# Nanobody edits at a helix and strand edge of an Lrp/AsnC regulator

This site asks a binder to cover a partly hydrophobic helix while satisfying the polar backbone and threonine hydroxyls of the strand beside it. The target is an Lrp/AsnC family transcriptional regulator, possibly just one domain, from a Thermoprotei archaeon. All structures and binding verdicts here come from computation, not measurement.

Target sequence: MVEAYIHIRVETGKGPEVIKQLRALPEVKEVHPVTGPYDIIAKIEVTNTKALTELLVTKMHKIEGIRDTTTSIILD

Starting nanobody: EVQLVESGGGLVRAGGSLRLSCAASLRVFADRSLAAGWFRQDPGKEREFVAAIDGADGATSYPDSVKGRFTISKDNARNAVYLQMNNLKPEDTAVYYCAVGAIASSDADDYAYWGQGTQVTVSS

The two are predicted to dock like this:
Amino acid sequence: MVEAYIHIRVETGKGPEVIKQLRALPEVKEVHPVTGPYDIIAKIEVTNTKALTELLVTKMHKIEGIRDTTTSIILD
Amino acid sequence: EVQLVESGGGLVRAGGSLRLSCAASLRVFADRSLAAGWFRQDPGKEREFVAAIDGADGATSYPDSVKGRFTISKDNARNAVYLQMNNLKPEDTAVYYCAVGAIASSDADDYAYWGQGTQVTVSS
Repeated sequence: MVEAYIHIRVETGKGPEVIKQLRALPEVKEVHPVTGPYDIIAKIEVTNTKALTELLVTKMHKIEGIRDTTTSIILD
Repeated sequence: EVQLVESGGGLVRAGGSLRLSCAASLRVFADRSLAAGWFRQDPGKEREFVAAIDGADGATSYPDSVKGRFTISKDNARNAVYLQMNNLKPEDTAVYYCAVGAIASSDADDYAYWGQGTQVTVSS
């Protein structure tokens, strides 16, 4: 079991639609708009690091409005 | 579909240099923390670790066989990974593969996506 935070930057005006699509993903446990250098933070849960890579590459690529992401794996 | 395409291989004399490129499709590095690696393989053998780069802090690792001669780099803006190979030896002859995963690792099983490979041949 791997948990991670995904820090998400979105294109102007796309935040609400991106949040809606993120909340529809079964791997995504929390989604919050935030202040600072990122627009959204999501907490995700996957079975292993290969599944994390697949989520990032295939599912995150399909959400229109995401500029980029940075993922931090939770170590504890 | 996710694709990694290696290029830059070829025939080079011992002592020469080559620069391999790995072009990734479909915003593969849209997550800036994703790691990349290079592996190589002779026919009938398992893939041998060559280089890895951590996406988060850019830390690199190499086996002793290539350390000091090879340098991995990643360019998120160009959606590409590179391997600079200097002072090439006949023992470096192999098919070279790039790979992408969530962590930088010397274990091929930790990588989710692989290219089709590019041949490097080093003549004496």

Numbering runs sequentially along each chain and follows no antibody scheme. Initially, the binder's CDR1 lies along target Thr69 to Thr71 and reaches the helix at Leu56, Val57 and His61, while CDR3 covers target Thr49 to Val57. Each candidate edits the running best, beginning with this design. Edited residues are always the binder's, and the partners they contact are the target's.

## Arg27Gly, Asp31Leu and Ser33Val

In CDR1, Arg27 rests against target His61 and hydrogen-bonds to the Ile66 and Arg67 backbone. Asp31 contacts Leu56 and Thr70 and bonds to Thr69 and Thr71, while Ser33 bonds to the Thr71 backbone. With these edits, the predicted hold on the target loosens, so they are dropped.

The pose shifts. Gly27 and Leu31 find no lasting partner, and Val33 meets target Leu56 and Thr69. This hydrophobic contact probably cannot replace the lost hydrogen bonds.

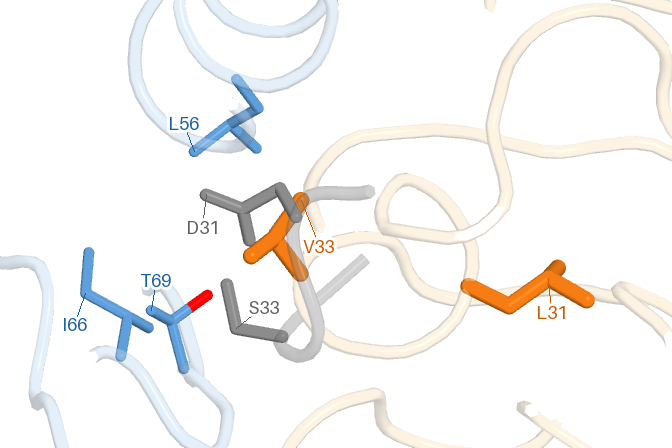
Asp31Leu and Ser33Val near target Leu56, Ile66 and Thr69, with the old binder overlaid on the new pose, old side chains gray, new ones orange and target residues blue. Only one of the repeated predictions is pictured each time, with dashes for its possible hydrogen bonds; the text follows the consensus of the predictions, so the two can differ.

## Ala56Asn

Binder Ala56, in CDR2, has no consistent target contact. Swapped into the running best, Asn is predicted to boost binding and is carried forward.

Asn56 brushes target Thr70 and Thr71, and binder Ser33 now also nestles against Thr71. An amide plausibly suits this hydroxyl-rich edge, though its own contact is light.

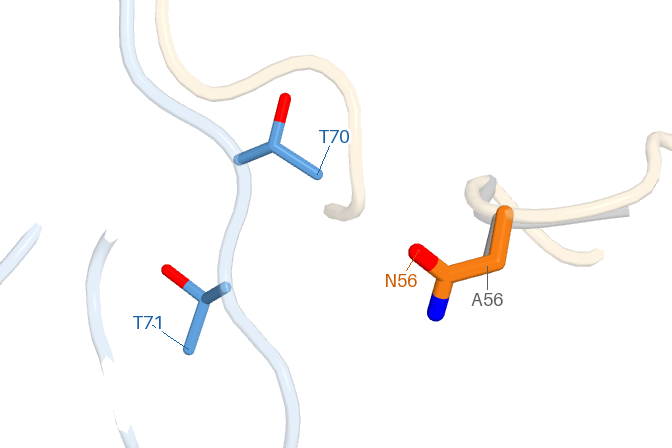
Ala56Asn beside target Thr70 and Thr71.

## Asp31Trp and Gly101Leu

Asp31 bonds to target Thr69, Thr71 and, through its backbone, His61. Gly101, in CDR3, grazes Thr53. Against the running best, this candidate's computed binding is far worse, and it is set aside.

Leu101 reaches target Thr49, but Trp31 makes no stable contact, and binder residues 30 and 32 lose their backbone pairing with Thr69. Disruption of that pairing is a likely cause, though neither edit is isolated.

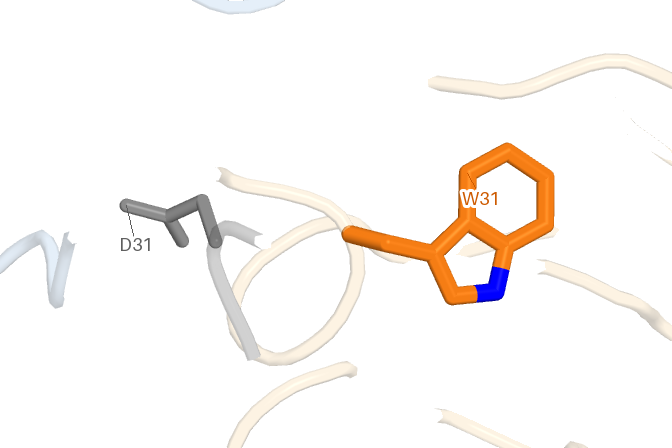
Asp31Trp, with the old binder overlaid on the new pose and no target residue close enough to draw.

## Gly101Glu

Gly101 has only its glancing contact with target Thr53. With Glu here, the modelled hold loosens, and Gly stays.

Glu101 hydrogen-bonds to target Thr49, Thr53 and the Lys50 backbone, while binder Ala102 leaves Thr49. The contacts look favorable and do not explain the decline.

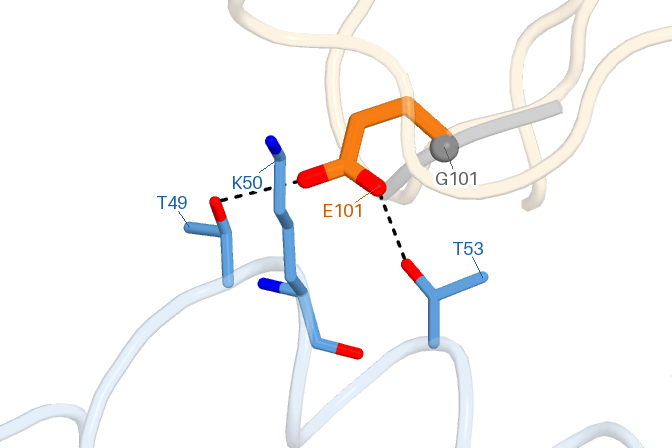
Gly101Glu among target Thr49, Lys50 and Thr53.

## Gly101Lys

The same glycine beside target Thr53 becomes lysine. This change is predicted to impair binding severely and is not kept.

Lys101 has no regular partner. Binder Ile103 moves onto target Leu52 and Thr71, while Ser33, Leu34 and Ala102 lose packing on Thr71, Leu56 and Leu52 respectively. The damage may come from this rearrangement of neighbors.

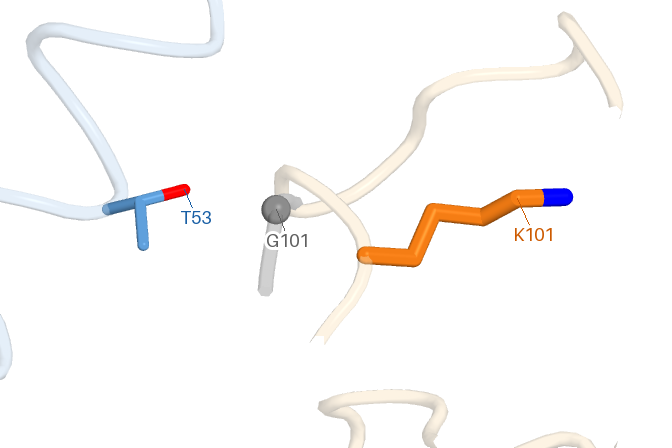
Gly101Lys near target Thr53.

## Leu26Lys, Val28Ile and Ala30Gln

In CDR1, Leu26 has no firm contact and Val28 lies against target Val57. Ala30 touches His61 and pairs with the Thr69 backbone. This candidate's predicted binding is better, making it the running best.

Lys26 skims target His61, and Ile28 stays on Val57. Gln30 keeps the alanine's contacts and adds Ile66, although binder Arg27 loses its bond to that residue. Longer side chains may fill the space between helix and strand better, but this comparison cannot divide the credit.

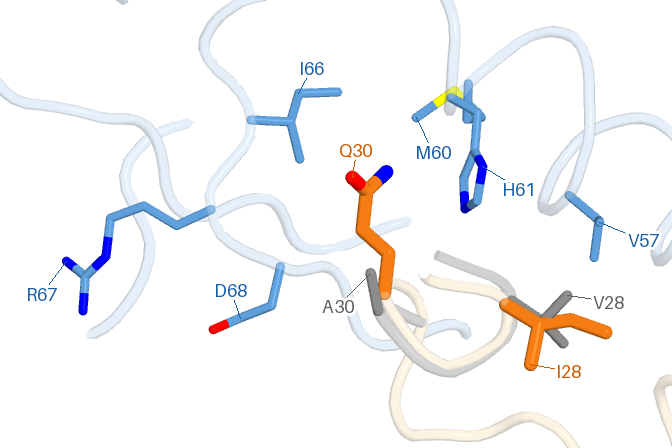
Ala30Gln and Val28Ile near target Val57, Met60, His61 and Ile66 to Asp68.

## Arg27Trp and Asp31Tyr

Arg27 bonds to target His61 and the Arg67 backbone, and Asp31 to the Thr69 and Thr71 pair. With both made aromatic, the computed hold loosens greatly, and the edits are discarded.

Trp27 loses contact, while Tyr31 lies instead against target His61 and Ile66 to Asp68. Binder Ser33 now pairs with the Thr69 backbone, suggesting that the loop has slipped along the strand.

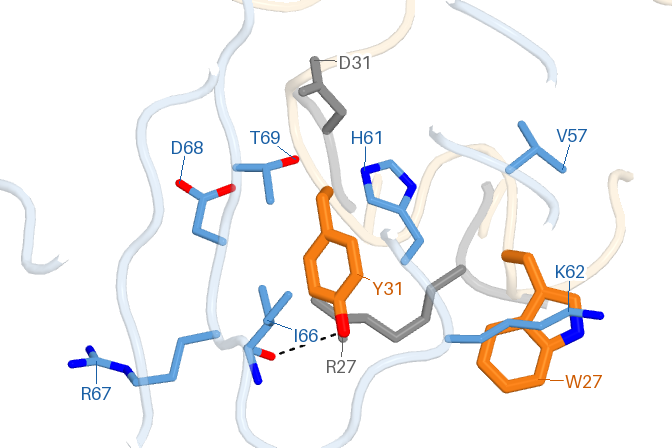
Asp31Tyr and Arg27Trp near target Val57, His61, Lys62 and Ile66 to Thr69.

## Arg32Asn and Ala102Trp

Arg32 touches target Asp68 and pairs with the Thr69 backbone, close to the like-charged Arg9. Ala102 sits on Thr49 and Leu52, its backbone bonded to Thr53. Together, the substitutions are expected to impair binding, so neither is kept.

Asn32 bonds to target Asp68 and Thr70, and Trp102 spreads onto Leu56, Thr71 and Ile73. However, the pose shifts, and binder Ala112 and Tyr113 lose Thr53 and Val57 respectively. The large ring may wedge CDR3 out of position.

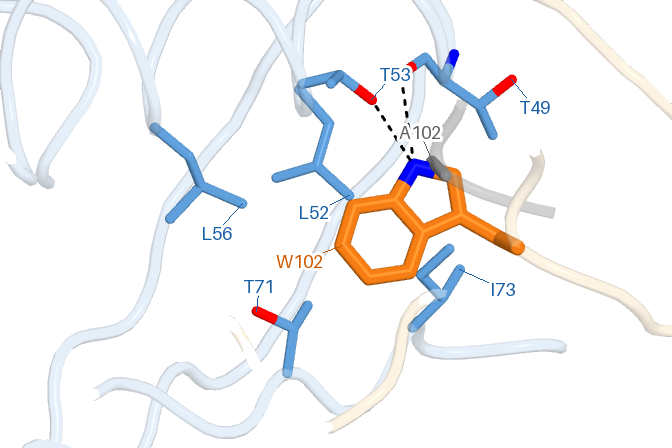
Ala102Trp among target Thr49, Leu52, Thr53, Leu56, Thr71 and Ile73.

## Ala108Val

Ala108, in CDR3, has no persistent target contact. The Val variant's predicted binding is about equivalent, and Ala remains.

Val108 does not engage the target either, which probably explains the indifference.

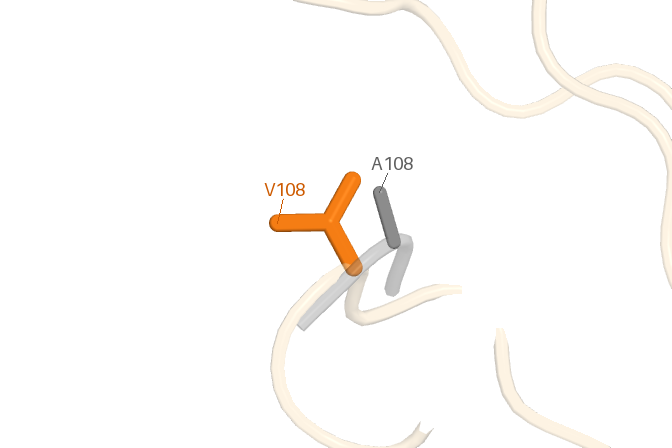
Ala108Val, with no target residue close enough to draw.

## Arg32Asn, Ala102His and Ala112Tyr

Arg32 lies by target Asp68 and Thr69, Ala102 by Thr49, Leu52 and Thr53, and Ala112 on Thr53. With these edits, the modelled hold loosens sharply, and the running best stands.

Asn32 again bonds to target Asp68 and Thr70. His102 reaches Ile73, Tyr112 covers Thr49 and Lys50, and both bond to Thr53. Binder Val2 and Tyr113 lose Val57. Crowding near Thr53 may be responsible, though removing Arg32 could also contribute.

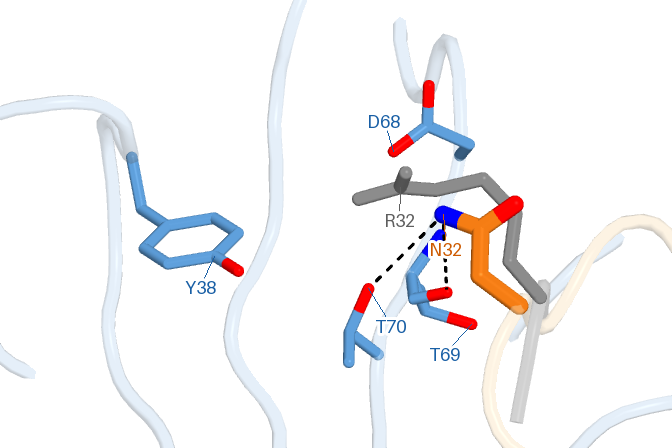
Arg32Asn near target Tyr38, Asp68, Thr69 and Thr70.

## Gln30Ala

Gln30 lies against target His61 and Ile66 and pairs with the Thr69 backbone. Restoring alanine is predicted to impair binding, so Gln stays.

Ala30 retains target His61 and Thr69 but misses Ile66, and binder Arg32 stops packing against Asp68. This isolated reversal suggests that glutamine's reach contributed to the earlier CDR1 gain.

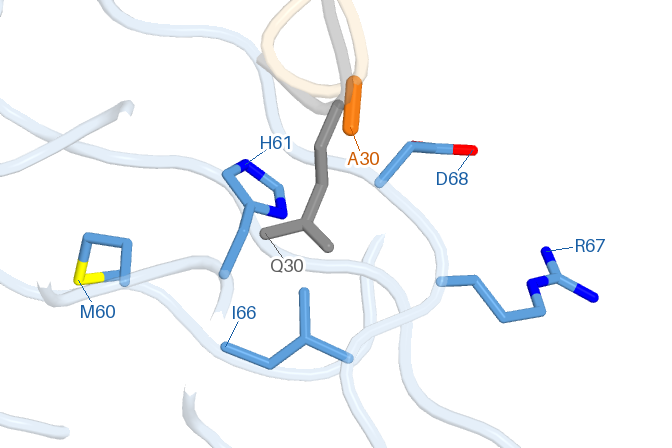
Gln30Ala near target Met60, His61 and Ile66 to Asp68.

## Gln30Gly, Arg32Ala and Ala102Ser

Gln30 contacts target His61 and Ile66, Arg32 contacts Asp68, and both pair with Thr69. Ala102 sits by Thr49, Leu52 and Thr53. This candidate's computed binding is much worse, and it is dropped.

The pairing with target Thr69 survives, and Ser102 adds hydrogen bonds at Thr49 and Thr53, but the side-chain packing from binder positions 30 and 32 disappears. Backbone pairing alone appears insufficient.

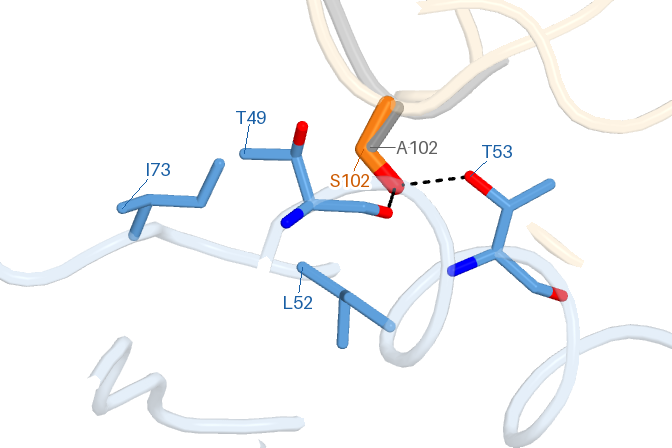
Ala102Ser beside target Thr49, Leu52, Thr53 and Ile73.

## Ile103Val

Ile103, in CDR3, lightly touches target Thr49 and Ile73. With Val, the predicted hold is essentially unchanged, and Ile is retained.

Val103 makes the same faint contacts, so the extra methylene seems to contribute little.

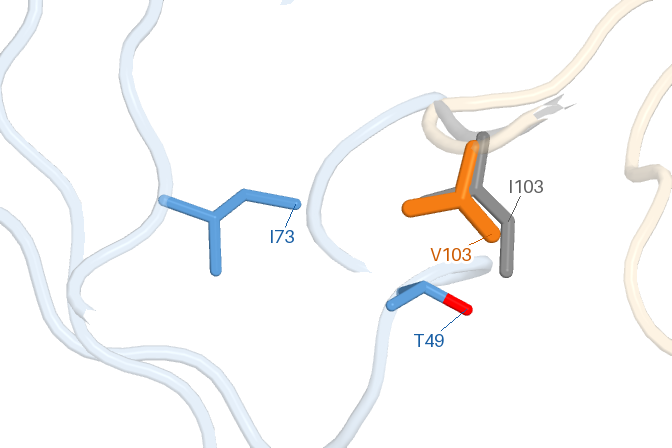
Ile103Val near target Thr49 and Ile73.

## Gly101Arg and Ile103Val

Gly101 grazes target Thr53, and Ile103 grazes Thr49 and Ile73. Swapped in together, these edits are predicted to boost binding and enter the running best.

Arg101 only brushes target Thr49 and Thr53, while Val103 settles on Thr49. In CDR1, Lys26 packs against His61, Arg27 regains Ile66, and Gln30 trades His61 for a bond to the Met60 backbone. Since Val103 alone is neutral, Arg101 or the combination probably matters. Charge alone cannot explain it, given the lysine result.

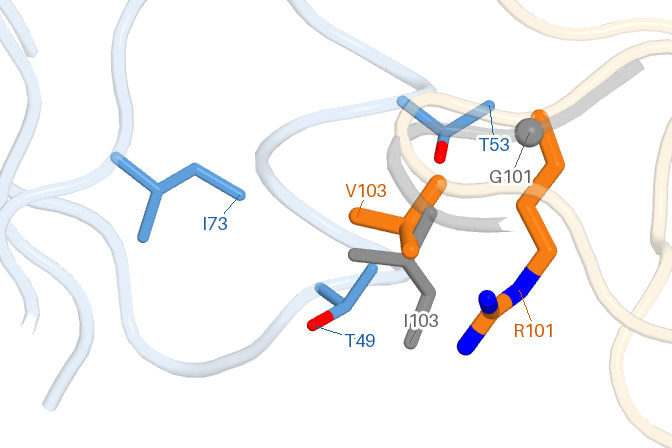
Ile103Val and Gly101Arg near target Thr49, Thr53 and Ile73.

## Lys26Leu, Gln30Gly and Asp31Ser

Lys26 rests on target His61, and Gln30 bonds to the Met60 and Thr69 backbone. Asp31 contacts Leu56 and bonds to Thr69 and Thr71. This candidate's modelled binding is far worse, and it is set aside.

Leu26 keeps target His61, but Gly30 disengages and Ser31 merely skims Asp68. Binder Ser33 moves from Thr71 toward Leu56 and Thr69, so the loop has probably lost its alignment with the strand.

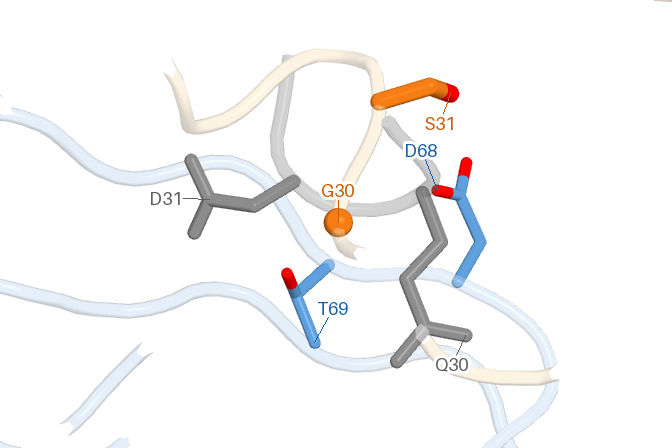
Asp31Ser and Gln30Gly near target Asp68 and Thr69, with the old binder overlaid on the new pose.

## Leu34Phe

Leu34, in CDR1, lies against target Leu56 and Val57. With Phe, the predicted hold loosens drastically, and Leu stays.

Phe34 keeps both contacts and adds target Thr53, but binder Ile28 loses Val57, and Arg27 and Gln30 lose their bonds to Arg67 and Met60 respectively. The ring is probably too bulky and displaces the rest of CDR1.

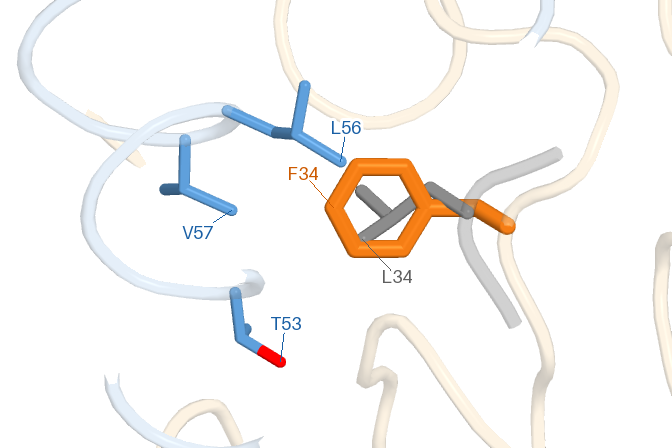
Leu34Phe against target Thr53, Leu56 and Val57.

## The resulting design

The best design overall carries Leu26Lys, Val28Ile, Ala30Gln, Ala56Asn, Gly101Arg and Ile103Val. It is predicted to bind far better than the start, with a confidently modelled interface.

Final nanobody: EVQLVESGGGLVRAGGSLRLSCAASKRIFQDRSLAAGWFRQDPGKEREFVAAIDGNDGATSYPDSVKGRFTISKDNARNAVYLQMNNLKPEDTAVYYCAVRAVASSDADDYAYWGQGTQVTVSS

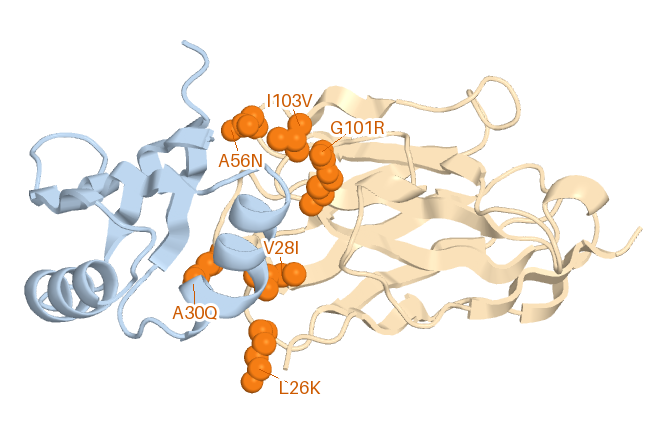
The final complex, with the target pale blue, the binder pale orange and side chains that differ from the start as orange spheres.

## What this target wants

Along the target strand, the predictions favor a polar CDR1 whose backbone at positions 30 and 32 pairs with Thr69. Binder Arg27 bonds to the Ile66 and Arg67 backbone, Gln30 reaches Met60, Asp31 bonds to Thr69 and Thr71, Arg32 forms a salt bridge with Asp68, and Ser33 meets Thr71. Every candidate replacing Asp31 or Arg32 fares worse, though always alongside other edits. Single edits support Gln30 and the CDR2 Asn56.

On the target helix, the predictions favor closely fitting hydrophobic contacts: binder Leu34 on Leu56 and Val57, Val2, Ile28 and Tyr113 around Val57, and a small Ala102 on Leu52 and Thr53. At binder position 101, Arg is favored in combination with Val103, while Glu and Lys are disfavored.

The predictions argue against shrinking Gln30, placing Phe at 34 and, less certainly, introducing rings at 27, 31, 102 or 112. Extra contacts at one position often accompany poorer predicted binding when the rest of the interface moves to accommodate them.